The binder covers a surface of short helices and loops, where hydrophobic and aromatic side chains sit beside exposed backbone and a few positive charges. The target is a Fic-like C-terminal domain-containing protein from Gammaproteobacteria (Fic stands for filamentation induced by cAMP), and this sequence may be just one domain of it.

Target: MLTACRTPKKSSEIQDISGIKHRETFQRNYLDYLLKEDLLARTIPEKPKSPMQRYQTTAKGQQLLQGI

The starting design is a 93-residue minibinder that meets this surface with its first and third helices: SSFLVRQVYQFGARLIEMGRRRAEKMSDEKEIERLRRELKRRLINLVNRFIREGLIKSSEEMREVKEALLIPLLPVSNALREVIEEKRRRRNQ

Predicted starting complex, target first:
């Protein structure tokens, strides 16, 4: 997820990486967590529900990847 | 390749949700902490099984599997901590 989002991705693209077909399960367990922890960031934070919304790995998320 | 990565994410989501449900029924925070450690162990054991059985075919797939392990390990901890904090708030009302 974090590696793929080095380039901005739609939530559906990130969900596809996880293989979780139930959107609410994916959002609750992964997307919301990654946003809350500042590991991903919205590209359009002022419009949370925008159809143009994408998600990009933060500097914090990149540091986490480098630690493995 | 991506099949193994998906297995880790899917298992991770099941562990997070099961852990939250079980922790909500627990009153002892030390019991909840033991649950947290056990769920993390189960997730790590899945990835160790993939390695032991030779299922990971490339260094790229290994990196993706390691990332897939890392991401749910933190939510397992945070989900159970949130249950503990919610129980504390309810006792203080």
């Amino acid at each position: 997820m974090l590696t793929a989002c080095r380039t901005p991705k739609k939530s559906s693209e990130i969900q596809d990486i996880s293989g979780i077909k139930h959107r609410e399960t994916f959002q609750r367990n992964y997307l919301d967590y990654l946003l809350k922890e500042d590991l991903l960031a919205r590209t359009i934070p002022e419009k949370p529900k925008s159809p143009m919304q994408r998600y990009q790995t933060t500097a914090k998320g990149q540091q986490l990847l480098q630690g493995i | 390749s991506s099949f193994l990565v998906r297995q880790v994410y899917q298992f991770g989501a099941r562990l997070i949700e099961m852990g939250r449900r079980r922790a909500e029924k627990m009153s002892d925070e030390k019991e909840i902490e033991r649950l947290r450690r056990e769920l993390k162990r189960r997730l790590i054991n899945l990835v160790n099984r993939f390695i032991r059985e030779g299922l990971i075919k490339s260094s790229e797939e290994m990196r993706e599997v390691k990332e897939a392990l890392l991401i749910p390990l933190l939510p397992v901890s945070n989900a159970l901590r949130e249950v503990i904090e919610e129980k504390r708030r309810r006792r203080n009302q």

Every structure and binding outcome here comes from computation, not experiment. Each trial mutates the parent, the best design so far. Mutated residues always belong to the binder, and the residues they touch belong to the target.

Q: Binder Gly12 grazes target Tyr30, and Pro75 rests on Tyr33. What does Gly12Tyr/Pro75Thr do?

A: Predicted affinity is far lower, and the complex cannot be placed reliably. A tyrosine may not fit where glycine sat, though either mutation could be responsible.

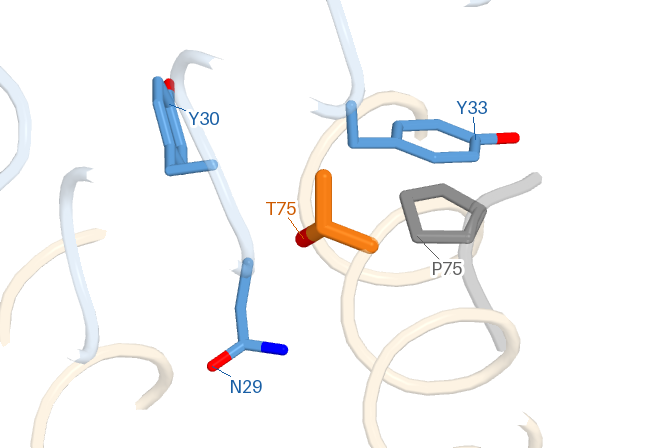
Pro75Thr near target Asn29, Tyr30 and Tyr33, with the old side chain gray, the new one orange and target residues blue. In every panel, a dashed line is a polar contact in that particular model; the text follows the consensus of the predictions, so the two can differ.

Q: Val8 brushes target Tyr30. Tyr9 hydrogen-bonds to the Met1 backbone and nestles among Met1, Ile17, Ser18 and Tyr30. How does Val8Glu/Tyr9Phe fare?

A: It has much lower predicted affinity and no dependable binding mode. Phenylalanine lacks the hydroxyl that bonds to Met1, and the new charge beside Tyr30 may also hurt.

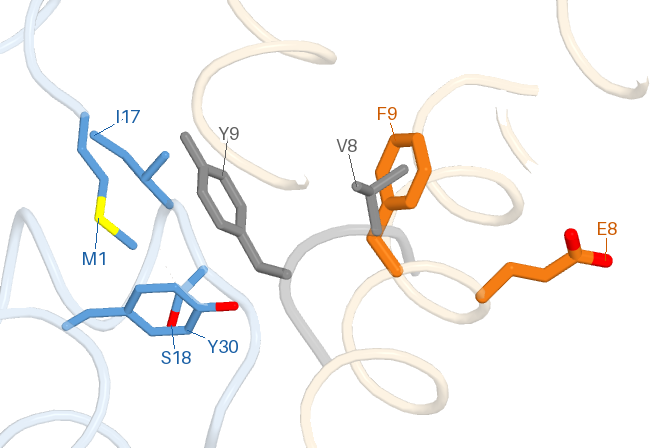
Val8Glu/Tyr9Phe overlaid on the parent's pose, with target Met1, Ile17, Ser18 and Tyr30.

Q: Tyr9 holds target Met1, while Glu67 hydrogen-bonds to the backbone of Met1, Leu2 and Thr3 and to the Thr3 side chain. What about Tyr9Trp/Glu67Asn?

A: Predicted affinity falls sharply, leaving the placement uncertain. Tryptophan is bulkier, and asparagine is shorter and neutral, so both grips on the target's N-terminus may suffer.

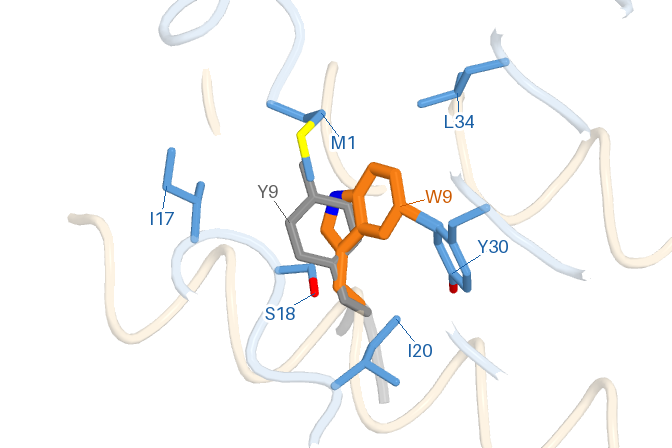
Tyr9Trp with target Met1, Ile17, Ser18, Ile20, Tyr30 and Leu34.

Q: Val5 lightly touches target Ile17, and Arg6 lies along Ser18 and Gly19. What follows from Val5Ile/Arg6Tyr?

A: The result is far lower predicted affinity, with no settled arrangement. The modest contacts at stake do not explain so large a drop.

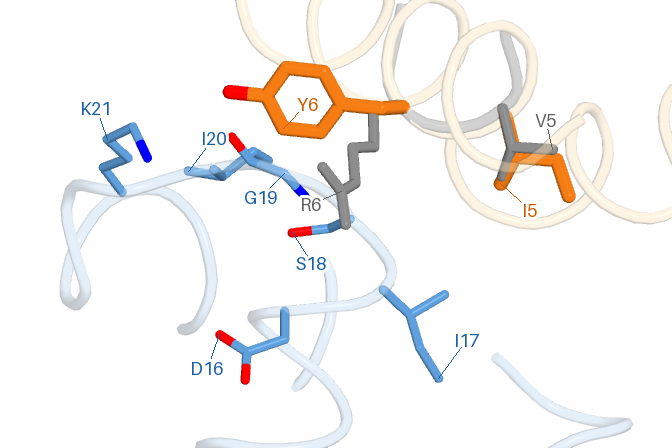
Val5Ile/Arg6Tyr overlaid on the parent's pose, beside target Asp16 through Lys21.

Q: Arg6 and Tyr9 both lean on target Ser18, with Tyr9 also bonded to Met1. What does Arg6Glu/Tyr9Phe bring?

A: Predicted affinity is much lower, and the docking is unclear. The missing hydroxyl is a plausible cause, but the charge reversal is not tested separately.

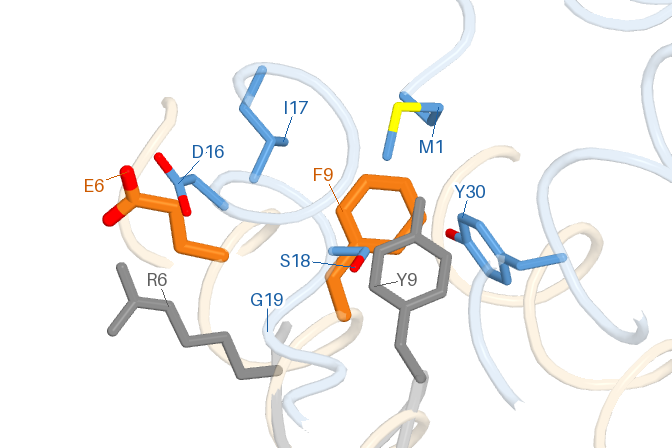
Arg6Glu/Tyr9Phe with target Met1, Asp16 through Gly19, and Tyr30.

Q: Tyr9 sits between target Met1 and Tyr30, and Leu74 lies against Tyr33. How does Tyr9His/Leu74Val compare?

A: It comes out far lower in predicted affinity, without a trustworthy structure. Both replacements are smaller and may fall short of their partners.

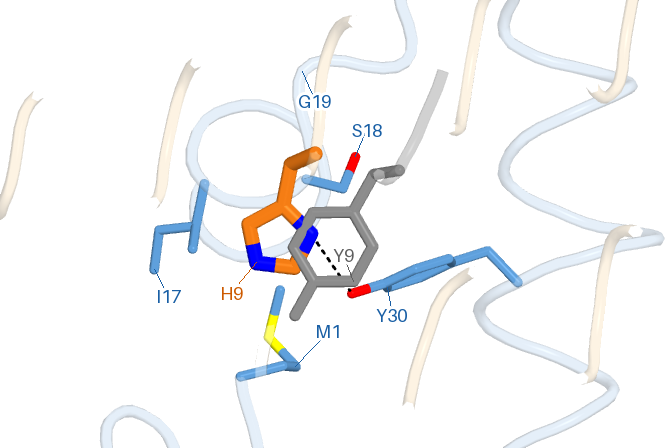
Tyr9His with target Met1, Ile17, Ser18, Gly19 and Tyr30.

Q: Glu67 binds the target's N-terminal backbone, and Glu82 forms a salt bridge with Lys36. What happens with Glu67Met/Glu82Gln?

A: Predicted affinity drops steeply, and no clear complex emerges. Methionine is a poor substitute for a hydrogen-bonding carboxylate, and glutamine cannot form a salt bridge.

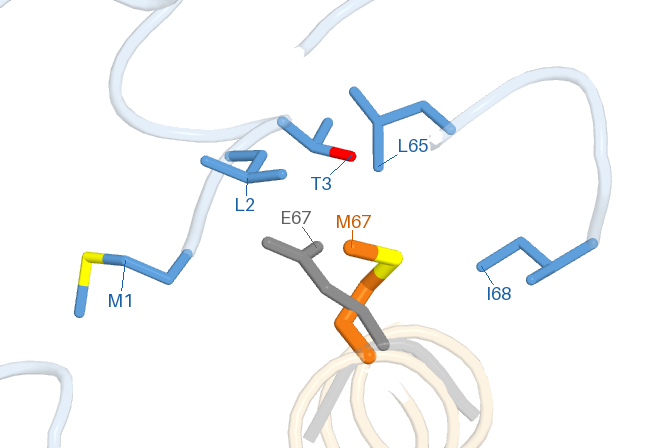
Glu67Met with target Met1, Leu2, Thr3, Leu65 and Ile68.

Q: Tyr9 bonds to target Met1, and Leu74 covers part of Tyr33. Where does Tyr9Phe/Leu74Glu land?

A: Far below the parent in predicted affinity, with its position unresolved. Tyr9Phe has now fared badly with different partners, which casts suspicion on the lost hydroxyl, although a charge against Tyr33 could contribute.

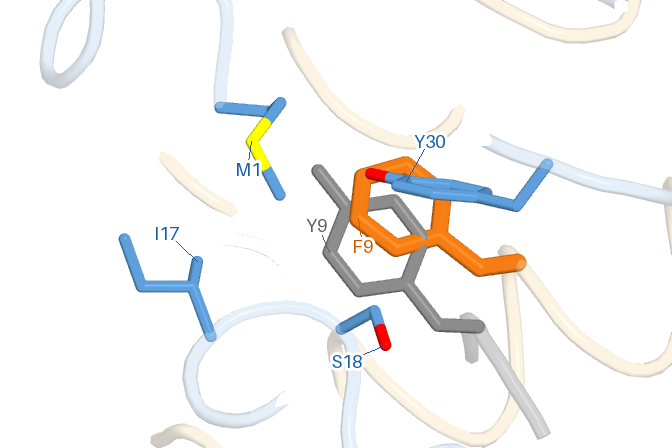
Tyr9Phe with target Met1, Ile17, Ser18 and Tyr30.

Q: Tyr9 packs against target Met1 and Tyr30, while Glu17 pairs with Arg28 and hydrogen-bonds to Asn29. What is the effect of Tyr9Asp/Glu17Phe?

A: Much lower predicted affinity, and no reliable geometry. The pair puts a charge in a largely hydrophobic spot and a hydrophobic ring in a polar one, and either mismatch might suffice.

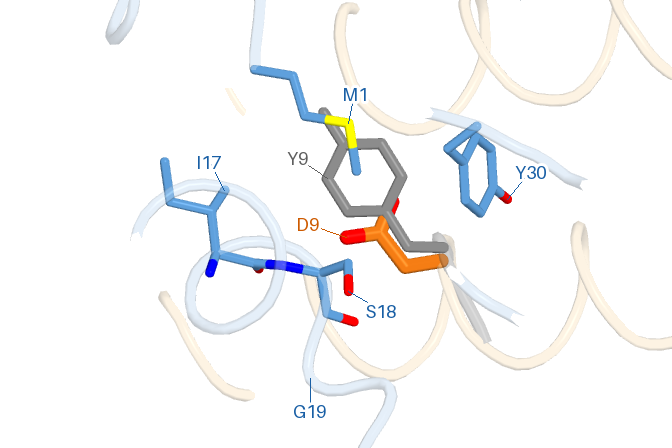
Tyr9Asp overlaid on the parent's pose, with target Met1, Ile17, Ser18, Gly19 and Tyr30.

Q: Val5 skims target Ile17, and Arg6 rests on Ser18 and Gly19. How does Val5Leu/Arg6Lys do?

A: Predicted affinity is lower. Lys6 keeps the packing on Ser18 and Gly19, while Leu5 finds no lasting partner. Such small contact changes leave the decline unexplained.

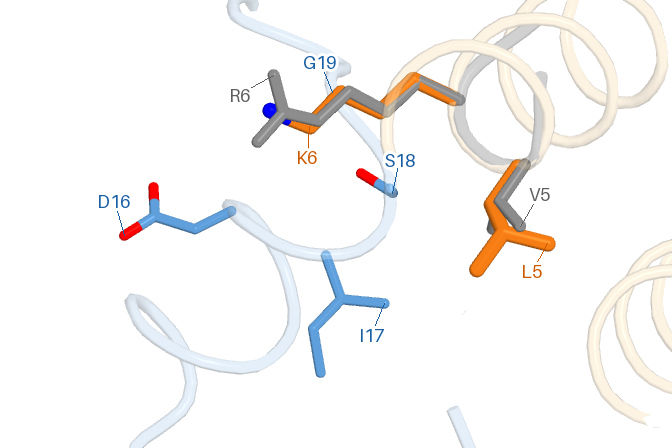
Val5Leu/Arg6Lys beside target Asp16 through Gly19.

Q: Glu67 bonds to the target's N-terminus and touches Leu2 and Leu65, while Leu70 sits on Leu64 and Ile68. What comes of Glu67Tyr/Leu70Lys?

A: Predicted affinity ends up far lower. Tyr67 packs against target Leu65 and bonds to its backbone, Lys70 bonds to the Leu64 backbone, and binder Arg6 reaches the backbone of Asp16. These bonds apparently cannot replace the N-terminal network and leucine's hydrophobic packing.

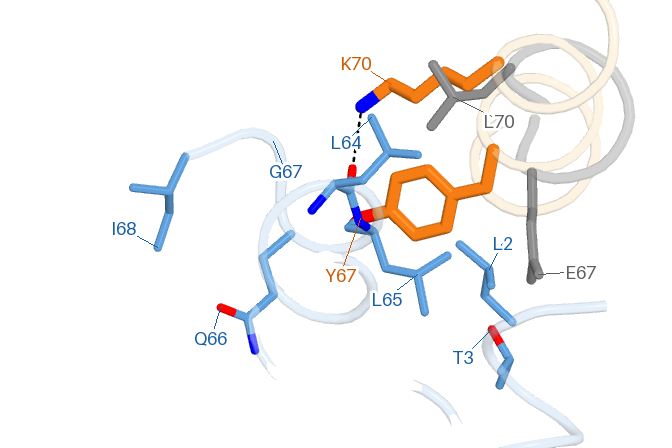
Glu67Tyr/Leu70Lys with target Leu2, Thr3 and Leu64 through Ile68.

Q: Glu17 engages target Arg28 and Asn29, and Glu67 holds Met1 through Thr3. What does Glu17Gly/Glu67Arg yield?

A: A large fall in predicted affinity, with no convincing placement. Glycine removes a salt bridge and may loosen the helix, while arginine cannot accept hydrogen bonds as glutamate does.

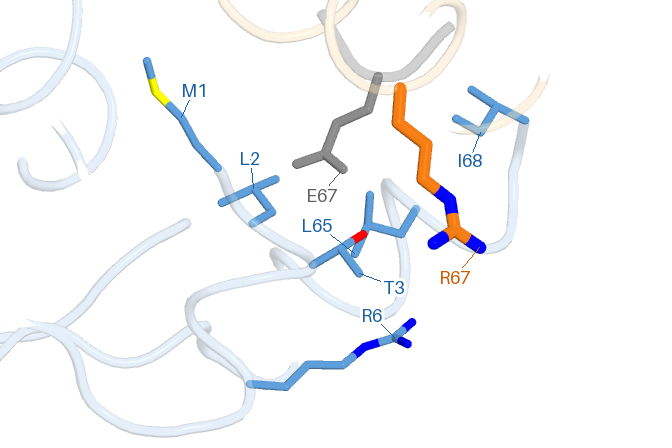
Glu67Arg overlaid on the parent's pose, with target Met1, Leu2, Thr3, Arg6, Leu65 and Ile68.

Q: Ile71 touches target Met1 and Tyr30, and Pro75 touches Tyr33. How does Ile71Leu/Pro75Ala turn out?

A: Predicted affinity is higher, and this becomes the parent. Leu71 contacts target Met1, Leu2 and Leu34, Ala75 stays on Tyr33, and binder Ile16 gains Tyr30. Leucine may fit this hydrophobic patch better, and alanine may relax the third helix, but their shares cannot be separated.

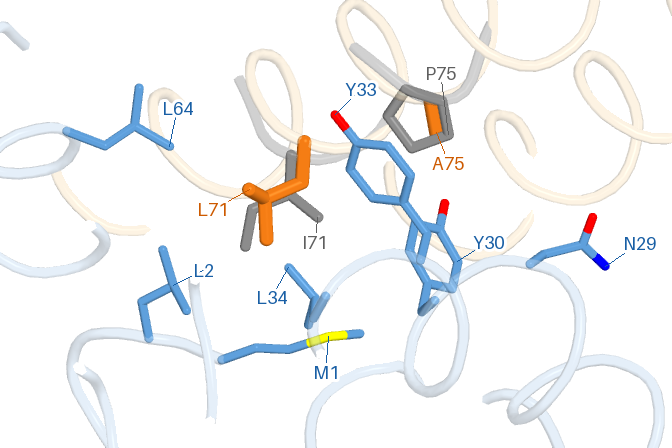
Ile71Leu/Pro75Ala with target Met1, Leu2, Asn29, Tyr30, Tyr33, Leu34 and Leu64.

Q: Tyr9 still bonds to target Met1, and Leu74 now touches Tyr33 and Leu64. What about Tyr9Ser/Leu74Glu?

A: Predicted affinity is far lower, and the binding mode is uncertain. Serine has a hydroxyl but lacks tyrosine's reach and ring, and glutamate probably suits those hydrophobic neighbors poorly.

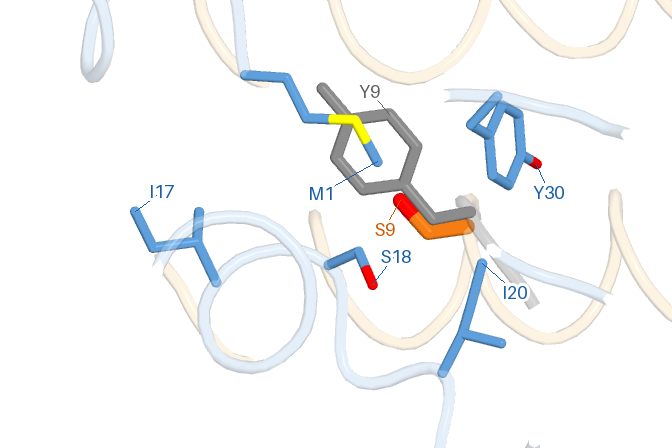
Tyr9Ser with target Met1, Ile17, Ser18, Ile20 and Tyr30.

Q: Arg63 has no persistent target contact, and Pro72 lies against target Tyr30. What does Arg63Phe/Pro72Asn do?

A: The pair gives higher predicted affinity and is carried forward. Phe63 settles on target Leu65 and Ile68, and Asn72 adds a hydrogen bond to Tyr30 while keeping the packing. Either could explain the gain.

The first helix also adjusts. Binder Tyr9 and Ala13 pick up target Ile20, Tyr9 loses its backbone bond to Tyr30, Ala13 leaves Asn29, and Glu17 moves its hydrogen bond from Asn29 to Thr25.

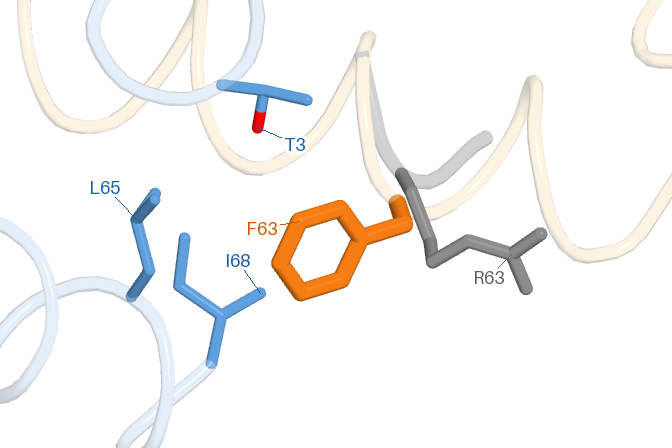
Arg63Phe with target Thr3, Leu65 and Ile68.

Q: Arg6 now rests on target Gly19, and Ala75 on Tyr30. How does Arg6His/Ala75Phe fare?

A: Predicted affinity is lower. His6 bonds to the target Ile17 backbone and touches Ser18 and Gly19, while Phe75 spreads across Tyr30, Tyr33 and Leu34. However, binder Tyr9 loses its Met1 bond, Gln10 its packing on Gly19, and Ala13 its contact with Ile20. The new rings may displace the first helix.

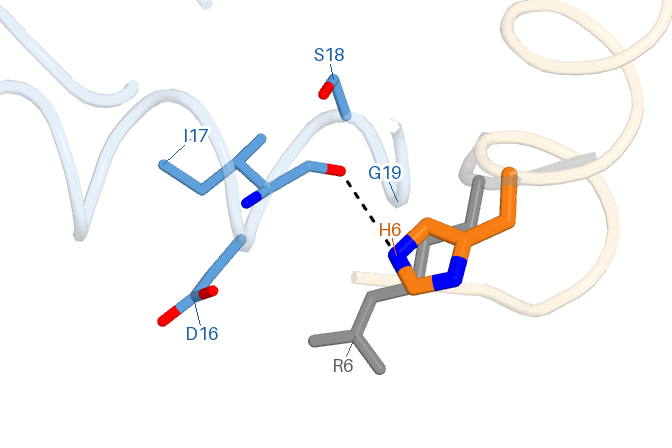
Arg6His beside target Asp16 through Gly19.

Q: Ala13 touches target Ile20 and bonds through its backbone to Tyr30, while Phe63 covers Leu65 and Ile68. What follows from Ala13Met/Phe63Ile?

A: This variant has lower predicted affinity. Met13 reaches target Ile20 and Thr25 without the Tyr30 bond, and Ile63 only grazes Ile68. Binder Leu71 gains Met1, but Tyr9 loses its Met1 bond and Ile20 contact, and Gln10 its Gly19 packing. Crowding at 13 or thinner coverage at 63 could be the cause.

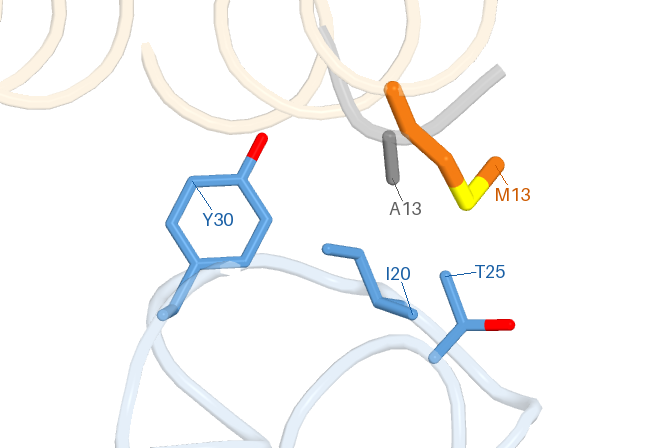
Ala13Met with target Ile20, Thr25 and Tyr30.

Q: Arg6 meets target Gly19, and Phe63 meets Leu65 and Ile68. Where does Arg6Glu/Phe63Tyr land?

A: Predicted affinity is about the same, so the parent stays. Glu6 lies on target Ser18 and Gly19, and Tyr63 keeps Ile68. Binder Glu17 switches its bond from Thr25 to Asn29, and Glu82 loses a salt bridge to Arg28. Position 6 seems not to need a positive charge here, which points further toward Tyr9Phe in their earlier pairing.

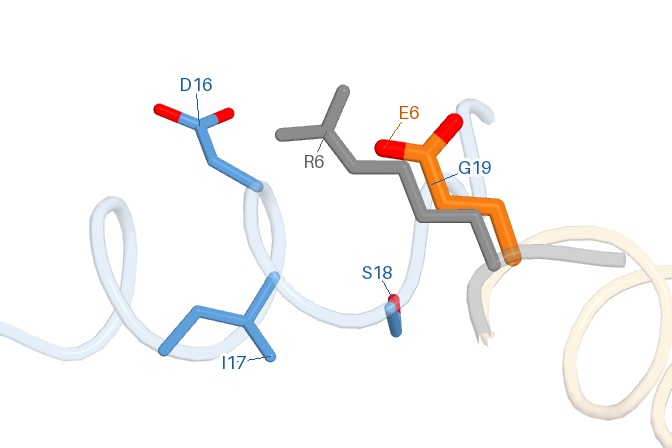
Arg6Glu beside target Asp16 through Gly19.

Q: Gln10 hydrogen-bonds to the backbone of target Gly19, and Leu71 now sits on Leu2. What is the effect of Gln10Leu/Leu71Phe?

A: Predicted affinity is far lower. Leu10 touches target Ile20 but gives up the Gly19 bond, and Phe71 stays on Leu2. Binder Tyr9 loses its Met1 bond, Ile16 its contact with Tyr30, and Glu17 its packing on Thr25. The lost polar link or the larger ring may unseat the first helix.

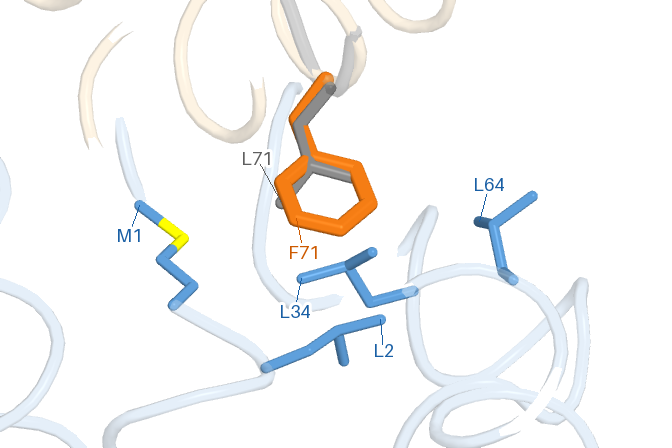
Leu71Phe with target Met1, Leu2, Leu34 and Leu64.

The best design overall carries Arg63Phe/Ile71Leu/Pro72Asn/Pro75Ala. Its predicted affinity is far higher than the starting design's, and its interface is modelled with confidence.

Final design: SSFLVRQVYQFGARLIEMGRRRAEKMSDEKEIERLRRELKRRLINLVNRFIREGLIKSSEEMFEVKEALLLNLLAVSNALREVIEEKRRRRNQ

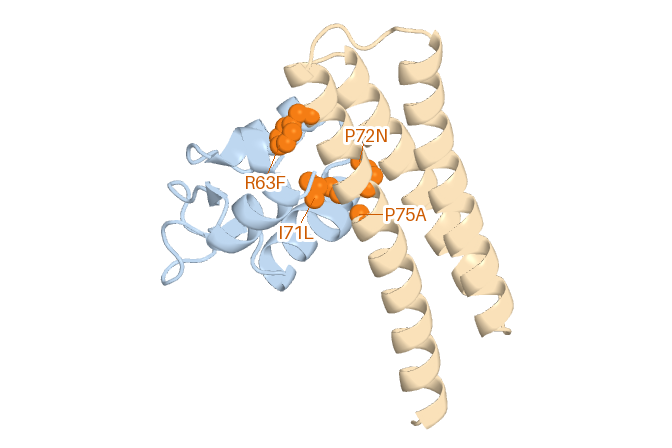
The final complex, with the target pale blue, the binder pale orange and side chains that differ from the start shown as orange spheres.

Against this target, the predictions favor holding the N-terminus with binder Tyr9 and Glu67. Tyr9 brings a hydroxyl for the Met1 backbone and a ring to pack among Met1, Ile20 and Tyr30, while Glu67 brings a carboxylate for Met1 through Thr3. Every variant replacing either has far lower predicted affinity, though each also carries another mutation.

Around these anchors, the favored binder has an aromatic ring at 63 and leucine at 70 for the target's C-terminal Leu64, Leu65 and Ile68. It places Leu71 on target Leu2 and Leu74 on Tyr33, and it surrounds Tyr30 with a hydrogen-bonding Asn72 and small alanines at 13 and 75. Binder Gln10 and Glu17 supply polar links to target Gly19 and Thr25.

The predictions argue against charges on the hydrophobic patches and extra bulk near target Tyr30. Above all, they disfavor new contacts that come at the cost of the hydrogen bonds to the target's N-terminus.